Editing a minibinder against an SsuA/THI5-like domain-containing protein

Target, an SsuA/THI5-like domain-containing protein: MKTILSALLLTCCFALSAHAATDRVRITYASRSISSILAFIATDKGFFKEEALEPQLILTRGTTAIAAAVTGDVEAIHIMGTAIRGIIRGLPLKVLAVNQKLPLFWLVTRPEVKTFNDLRGKTMAVTTIGGSQQLAGFHMLRKGGIDPTKEITSIVSGDVPAQLQAMVSGTVHITVLSPPTVFIARDRYKFNLLASTSDEYINFISGLIAPDRAMQEKPAIIRRTLRALAKANRYFHANETGAAEILAKYLNVNLQTTLETYRFSRPAFTRNGIPTDKEVDEHLKSDGQFLQIKEPVKSSAVFDFSLQREVNNELGIK

Starting minibinder: SDDDDDEERKRRLLKHVLRIFIDFFVPEEKAEALYRAVNDPDVSVEELRALVARLHPYEDPYD

In silico complex, binder last:
């Protein structure tokens, strides 16, 4: 009996030692917001660990994330808006999955600015001229009948907290906000939420971008990363309270705010990491117009969903 | 060496990133000086990384 028990323990120790081997994967994300929720779920629920991965989630700005990916300092980008525009211009990266297909931006105005007509001649706070925030703001303004290039003055106003303070002081009249800051603007400062992008503006925000070189040199790590995020996306769609609790933990905001965020956000996420062909075409048309591209952008130059399809089949995800 | 080849590859890729995103983020009147810095034949990888960071100087939860 002792000899059999010792052999079992040795076998278990050997198996545990084999399972302890993990691969590091460095993944950038741009914000502690709903857009990063799948990376947080995959970390918190152990889905990276199930794939024998040690995730390093790196909070960094959009152009710095792109630089890190193209130089091989990270294997992947999770928040992808600016990176997709770089791929369209020929950077050696590919979009492998799209999780969030719609930005969660609101056109936020001071209390006295109640209608689109009230916006004429007003000032708008932006982080960066030409950034995703300004583009979303321009989209919402145009849909409301305002030409933002002629009728709105955009002012670079610093980071989001500084923009919120500029709104409070009356220095600017308009900003574009996402959760949780948009709800602080509404609830604490009584600012108006005049419009939203969350139901009509196809512009891909999160998923997985990998450098061509990482796909060539580390294909198994990239595949296992997609599997971890696919498990996280399934959890996200199935578990409102669990997702909201994880979001509250990682954003350090109250559960009621993250429940509201989740409910607005869930329809903006693909079911299986793969947008429809129409949604791909809408994104490429929108970015192509912004980039002033004369020739149609081939979707195959930007997107390759073949690995996500394999992962979905393996996991039984439709 | 492999290290020197890798550094040269990084320089080329970072210059490509900068040329793309200067067009998107930098007003035309300020772009000339940045293009001169990018096109400097002696510019280092570290200097190029610093220029990339300047294109997006504020933390931006949207991008």
């Amino acid at each position: 009996m002792k000899t059999i028990l010792s052999a079992l323990l040795l076998t278990c120790c050997f198996a545990l030692s084999a399972h302890a081997a993990t691969d590091r994967v460095r993944i950038t994300y741009a914000s502690r917001s709903i857009s990063s929720i799948l990376a947080f779920i995959a970390t918190d629920k152990g889905f990276f660990k199930e794939e024998a991965l040690e995730p390093q989630l790196i909070l960094t700005r959009g152009t710095t994330a792109i630089a890190a990916a193209v130089t091989g300092d990270v294997e992947a980008i999770h928040i992808m808006g600016t990176a997709i525009r770089g791929i369209i211009r020929g950077l050696p990266l590919k979009v492998l999955a799209v999780n969030q297909k719609l930005p969660l931006f609101w056109l936020v105005t001071r209390p006295e600015v109640k209608t689109f007509n009230d916006l004429r001649g007003k000032t708008m706070a932006v982080t960066t001229i030409g950034g995703s925030q300004q583009l979303a703001g321009f989209h919402m303004l145009r849909k409301g009948g305002i030409d933002p290039t002629k009728e709105i003055t955009s002012i670079v106003s610093g980071d989001v907290p500084a923009q919120l303070q500029a709104m409070v002081s009356g220095t600017v009249h308009i900003t574009v906000l996402s959760p949780p800051t948009v709800f602080i603007a509404r609830d604490r400062y009584k600012f108006n939420l005049l419009a939203s992008t969350s139901d009509e503006y196809i512009n891909f925000i999160s998923g997985l971008i990998a450098p061509d070189r990482a796909m060539q040199e580390k294909p198994a790590i990239i595949r296992r990363t997609l599997r971890a995020l696919a498990k996280a996306n399934r959890y996200f769609h199935a578990n409102e309270t669990g997702a909201a609790e994880i979001l509250a933990k990682y954003l350090n905001v109250n559960l009621q705010t993250t429940l509201e965020t989740y409910r607005f956000s869930r329809p903006a996420f693909t079911r299986n990491g793969i947008p429809t062909d129409k949604e791909v075409d809408e994104h490429l048309k929108s970015d192509g117009q912004f980039l002033q591209i004369k020739e149609p952008v081939k979707s195959s130059a930007v997107f390759d969903f073949s690995l996500q399809r394999e992962v979905n089949n393996e996991l039984g995800i439709k | 060496s492999d290290d020197d080849d890798d550094e040269e590859r990084k320089r080329r890729l970072l210059k490509h990133v900068l040329r793309i995103f200067i067009d998107f983020f930098v007003p035309e009147e300020k772009a000339e000086a940045l293009y001169r810095a990018v096109n400097d034949p002696d510019v280092s990888v570290e200097e190029l990384r610093a220029l990339v960071a300047r294109l997006h100087p504020y933390e931006d939860p949207y991008d």

All structures and binding outcomes here are computed predictions, not measurements.

1. The first mutant is H16W+L55K+Y62H. Binder H16 lies against target G90 and L91, L55 grazes target T63, and loop residue Y62 rests on target F105, V160 and S178. Think of this set as a large downgrade to predicted binding. W16 keeps the same neighbours, but K55 and H62 find no steady partner and the binder shifts. Histidine may be too small and polar to replace the tyrosine.

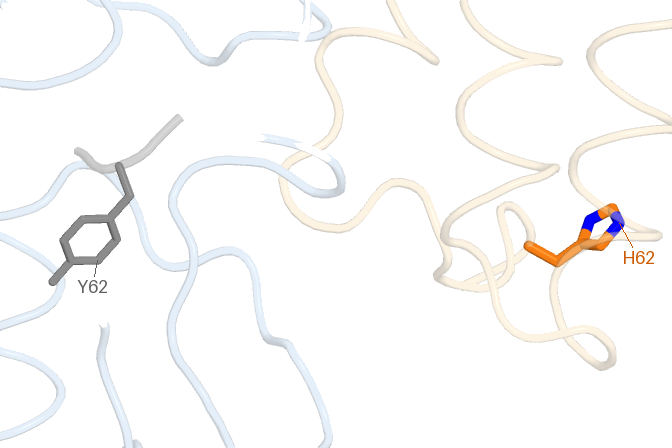
Y62H, with the old binder laid onto the new pose, the old side chain gray and the new orange; target residues, blue elsewhere, are too distant to draw. Dashes in these pictures mark polar contacts in a single prediction; some don't hold up in repeat predictions, and the text doesn't count them.

2. In L13W+P57E+Y58S, binder L13 starts on target V70 and P92, P57 brushes target R61, and Y58 covers target T127, G158 and D159. Incorporating these edits is expected to reduce affinity sharply. The pose changes, with W13 on target A67 and A68 and the S58 backbone hydrogen-bonding to target T128. The indole may be too bulky for the leucine's site.

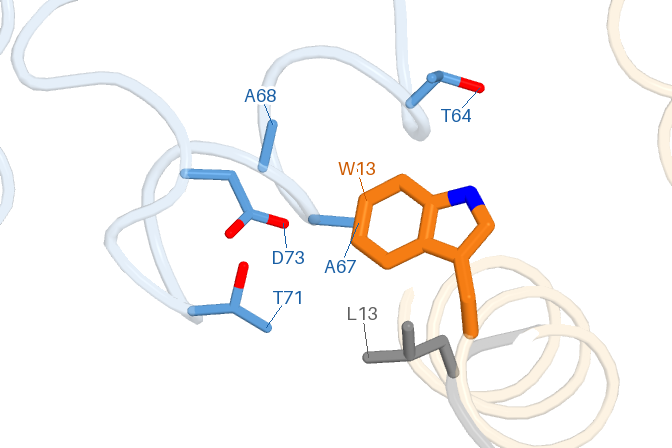
L13W, with the old binder laid onto the new pose, near target A67, A68 and T71.

3. K10L+V17R+P57D changes binder K10, which leans on target T71, V17, which meets target I66 and L91, and P57 again. The predicted call: much weaker binding. The mutant cannot be placed reliably, so there are no new contacts to read. I suspect the cost of pushing a charged arginine into a hydrophobic patch.

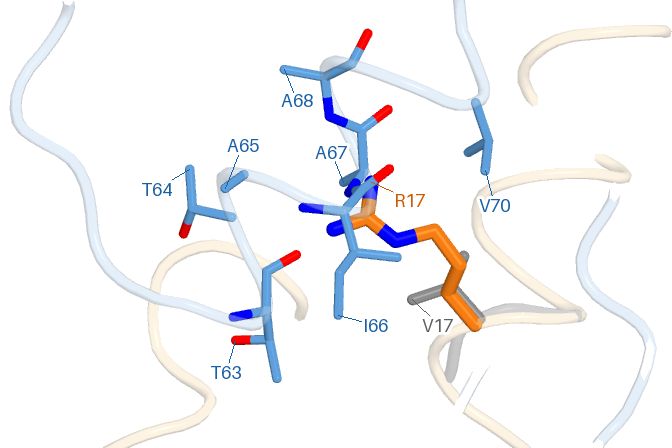
V17R, with the mutant laid onto the earlier pose, near target I66, A67 and V70.

4. V52Q+H56S+Y58Q falls within helix 3, where V52 touches target T63 and A67, H56 lies along target R61 and T63, and Y58 sits by target T127. The computed outcome for engagement of the target is a heavy loss. Q52 and S56 both hydrogen-bond to target T64, while Q58 makes only glancing contact. The new polar bonds probably do not repay the lost packing.

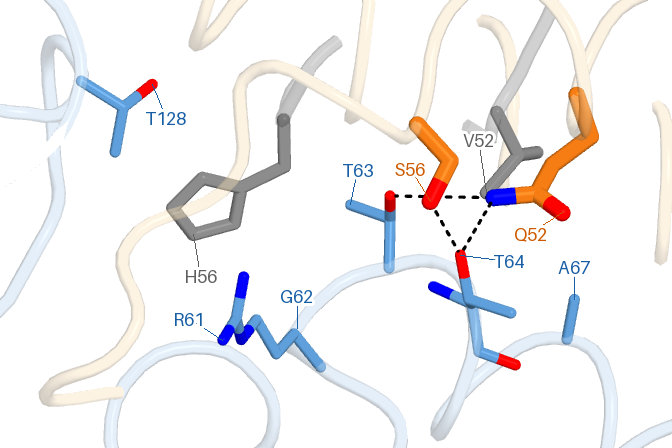
V52Q+H56S beside target R61, T63 and T64.

5. Next is F21M+F24L+H56D. Binder F21 sits among target T63, I66, T82 and G86, F24 against target R85, R89 and L291, and H56 beside target R61. Applied to this binder, the edits yield a tighter predicted complex, and the mutant becomes the parent sequence. D56 forms a salt bridge with target R61, M21 retains target T63 and I66, and L24 keeps the phenylalanine's partners. Unedited binder D23 also pairs with target R89. Matching these arginines with carboxylates plausibly helps, as may slimmer side chains on helix 1, but I cannot separate the effects.

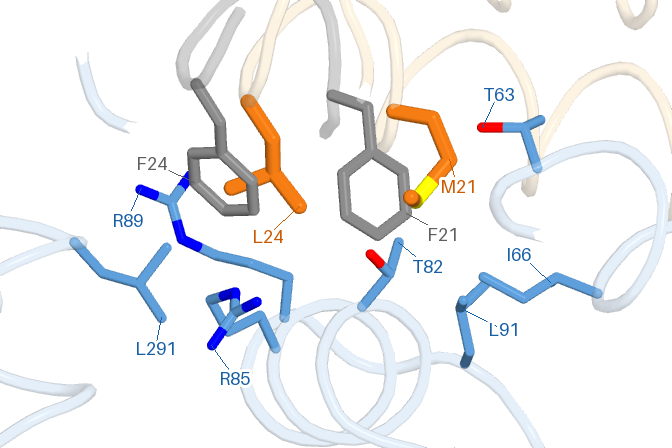
F21M+F24L among target I66, T82, R85, R89 and L291.

6. D23H+R49E+Y62W alters two salt bridges, binder D23 to target R89 and binder R49 to target D73, along with the tyrosine now on target F105, Q133 and V160. Think of it as a major downgrade to modelled binding. H23 hydrogen-bonds to target R89 and W62 to target S178, but E49 puts a negative charge beside target D73. Since the tryptophan keeps the aromatic contacts, electrostatics is the likelier problem.

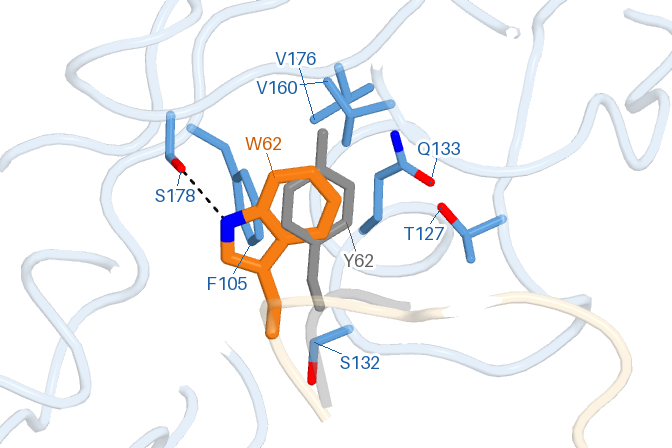
Y62W with target F105, Q133, V160 and S178.

7. In L13Q+R19H+V52A, binder L13 starts on target V70, R19 has no lasting contact, and V52 meets target T63, T64 and A67. Incorporating these edits is predicted to boost affinity, and this becomes the parent sequence. Q13 lies along target V70 and T71 and hydrogen-bonds to the V70 backbone. A52 keeps only target T63, while binder V17 gains target A67. Glutamine seems to add a polar anchor without sacrificing packing, and alanine may let the helices settle. The contacts suggest no role for H19.

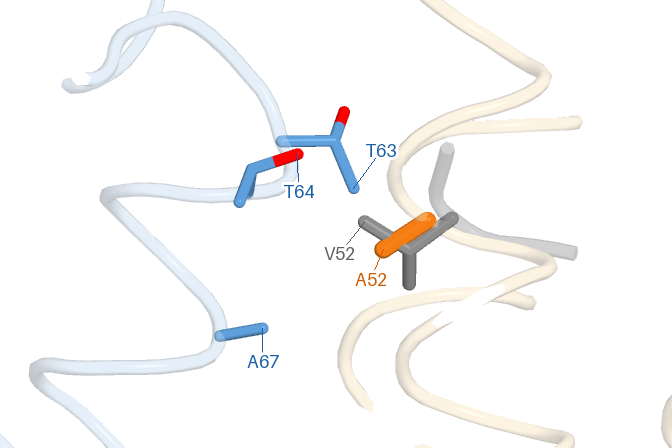
V52A opposite target T63, T64 and A67.

8. R9V+L14F+D23Q replaces binder R9, close to the like-charged target R213, L14, on target A67 and T71, and D23, paired with target R89. The predicted call: binding falls steeply. V9 loses contact, F14 keeps only target A67, and Q23 hardly reaches target R89. The binder moves, and its D56 bridge to target R61 breaks. Losing both ion pairs probably outweighs any relief of repulsion.

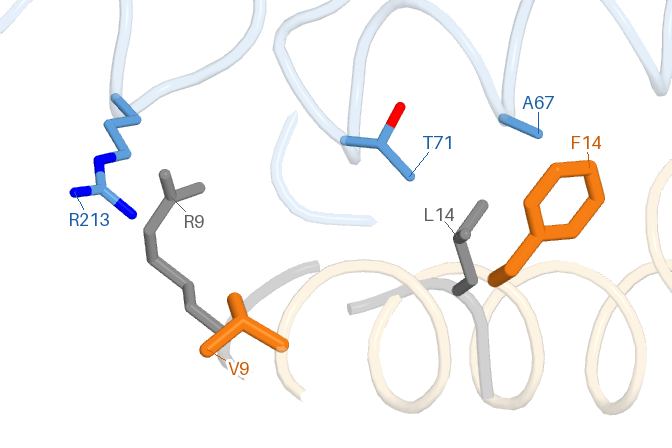
L14F+R9V with target A67, T71 and R213.

9. With I20M+R49Q+D56E, the starting contacts are binder I20 on target R89 and L91, and the bridges from R49 and D56 to target D73 and R61. The outcome for target engagement is a predicted loss. M20 adds target G86 and E56 preserves its bridge, but Q49 only skims target D73. That missing charge pair may contribute, as may binder V17 leaving target L91.

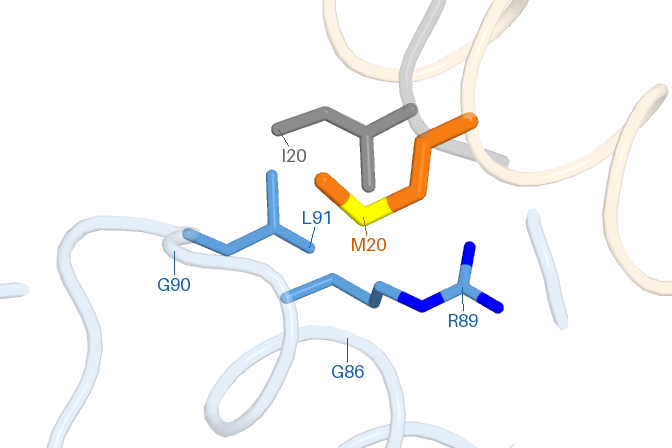
I20M beside target G86, R89, G90 and L91.

10. L14F+F25Y+D56P revisits binder L14, on target A67 and T71, together with F25, on target T82, and D56, bridged to target R61. Applied to the parent sequence, it yields a looser binder in the prediction. F14 keeps the leucine's partners and Y25 adds target R85 and F290, but the pose shifts. Proline cannot pair with arginine and may also distort helix 3.

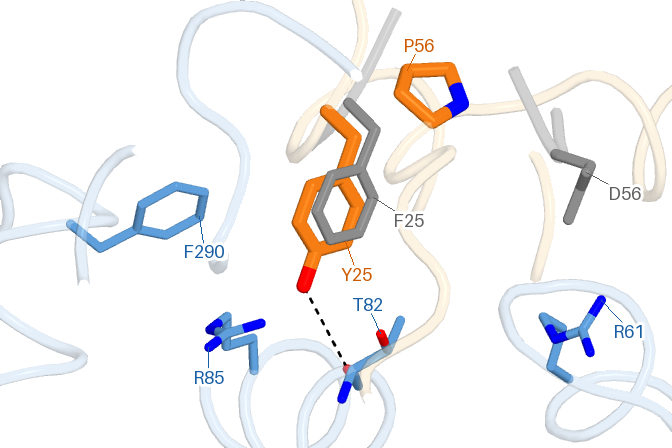
F25Y+D56P with target R61, T82, R85 and F290.

11. In L18Y+L24M+R49L, binder L18 initially just reaches target T63, L24 rests on target R85, R89 and L291, and R49 pairs with target D73. Think of this as a severe downgrade to expected binding. Y18 settles on target T63 and M24 adds target G86, yet the salt bridges from binder positions 23, 49 and 56 all disappear. Extra packing appears a poor exchange for them.

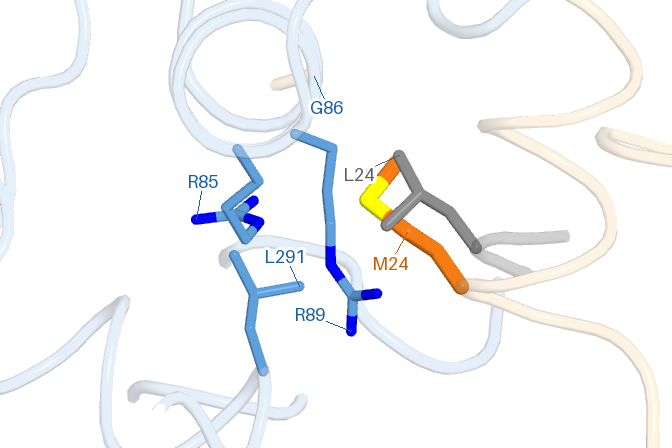
L24M among target R85, G86, R89 and L291.

12. K10T+V17M+L18N stays on helix 1, where K10 touches target T71, V17 nestles among target I66, A67, V70 and L91, and L18 grazes target T63. Incorporating it greatly reduces predicted affinity. T10 and M17 keep the same partners and N18 has no steady one, but the binder shifts and Q13 loses its packing. Methionine may be too long here, or asparagine may weaken the helix.

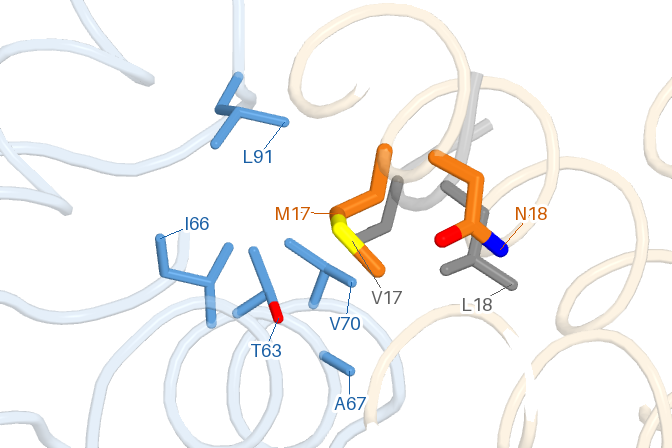
V17M+L18N near target T63, I66, A67, V70 and L91.

13. Q13D+L24M+E59R changes binder Q13, bonded to the target V70 backbone, L24, against target R85, R89 and L291, and E59, hydrogen-bonded to target T63. The predicted call: far weaker binding. M24 again adds target G86, but D13 loses the hydrogen bond, R59 disengages, and the D56 bridge to target R61 goes. Aspartate cannot donate to a backbone carbonyl as glutamine can, and a cation near target R61 is probably unwelcome.

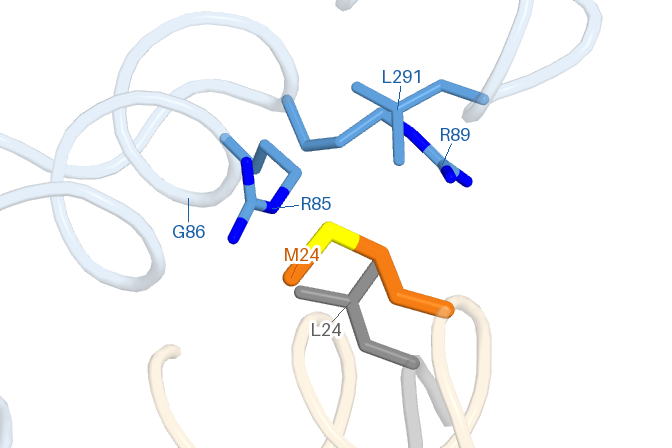
L24M in this mutant, with target R85, G86, R89 and L291.

14. L18I+A52R+D60Y edits binder L18 and A52, which respectively brush and rest on target T63, and D60, which hydrogen-bonds to target S132. The computed outcome for engagement is a large loss. No dependable pose emerges, so contacts cannot explain it, although arginine and tyrosine could both crowd sites that held small residues.

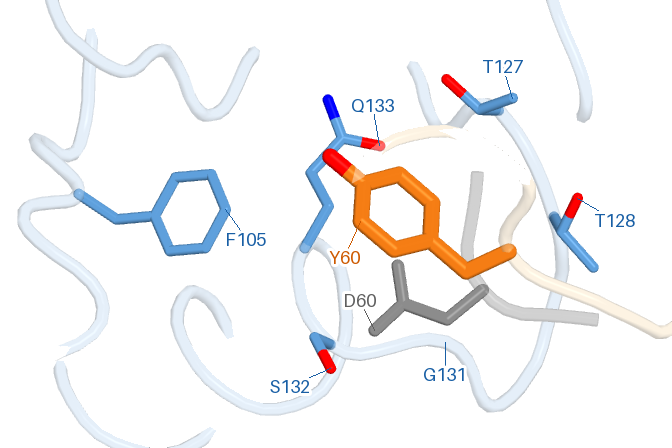
D60Y with target F105, T127, S132 and Q133.

The best design is mutant 7, which carries L13Q+R19H+F21M+F24L+V52A+H56D and is predicted to bind far better than the start: SDDDDDEERKRRQLKHVLHIMIDLFVPEEKAEALYRAVNDPDVSVEELRALAARLDPYEDPYD

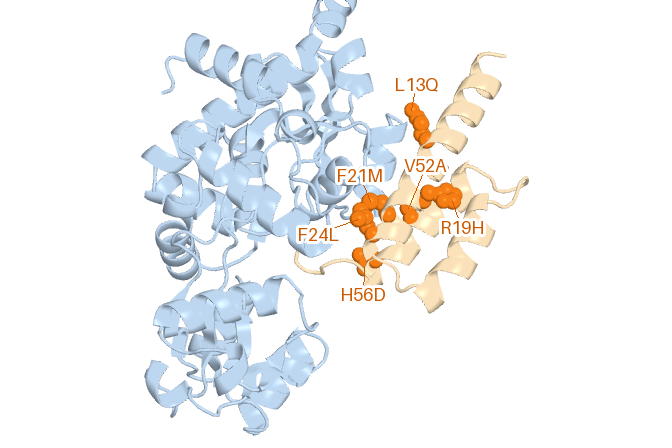
The final complex, with the target pale blue, the binder pale orange and side chains that differ from the start as orange spheres.

Because every mutant combines edits, preferences at single positions are inferences. On helix 1, the predictions favor modest hydrophobic side chains, binder L14, V17, I20, M21 and L24, over the surface around target I66, A67, V70, R89 and L91. They also favor a hydrogen-bond donor at binder position 13 and a small residue at 52. Around this core they prefer complementary charges, with binder D23, R49 and D56 facing target R89, D73 and R61 respectively. In the binder's tail, they favor keeping E59 and D60 hydrogen-bonded to target T63 and S132, and Y62 against target F105.

The predictions argue against added bulk at binder positions 13, 14, 17 and 52, charge in the hydrophobic patch, proline at 56, and trading a salt bridge for more packing.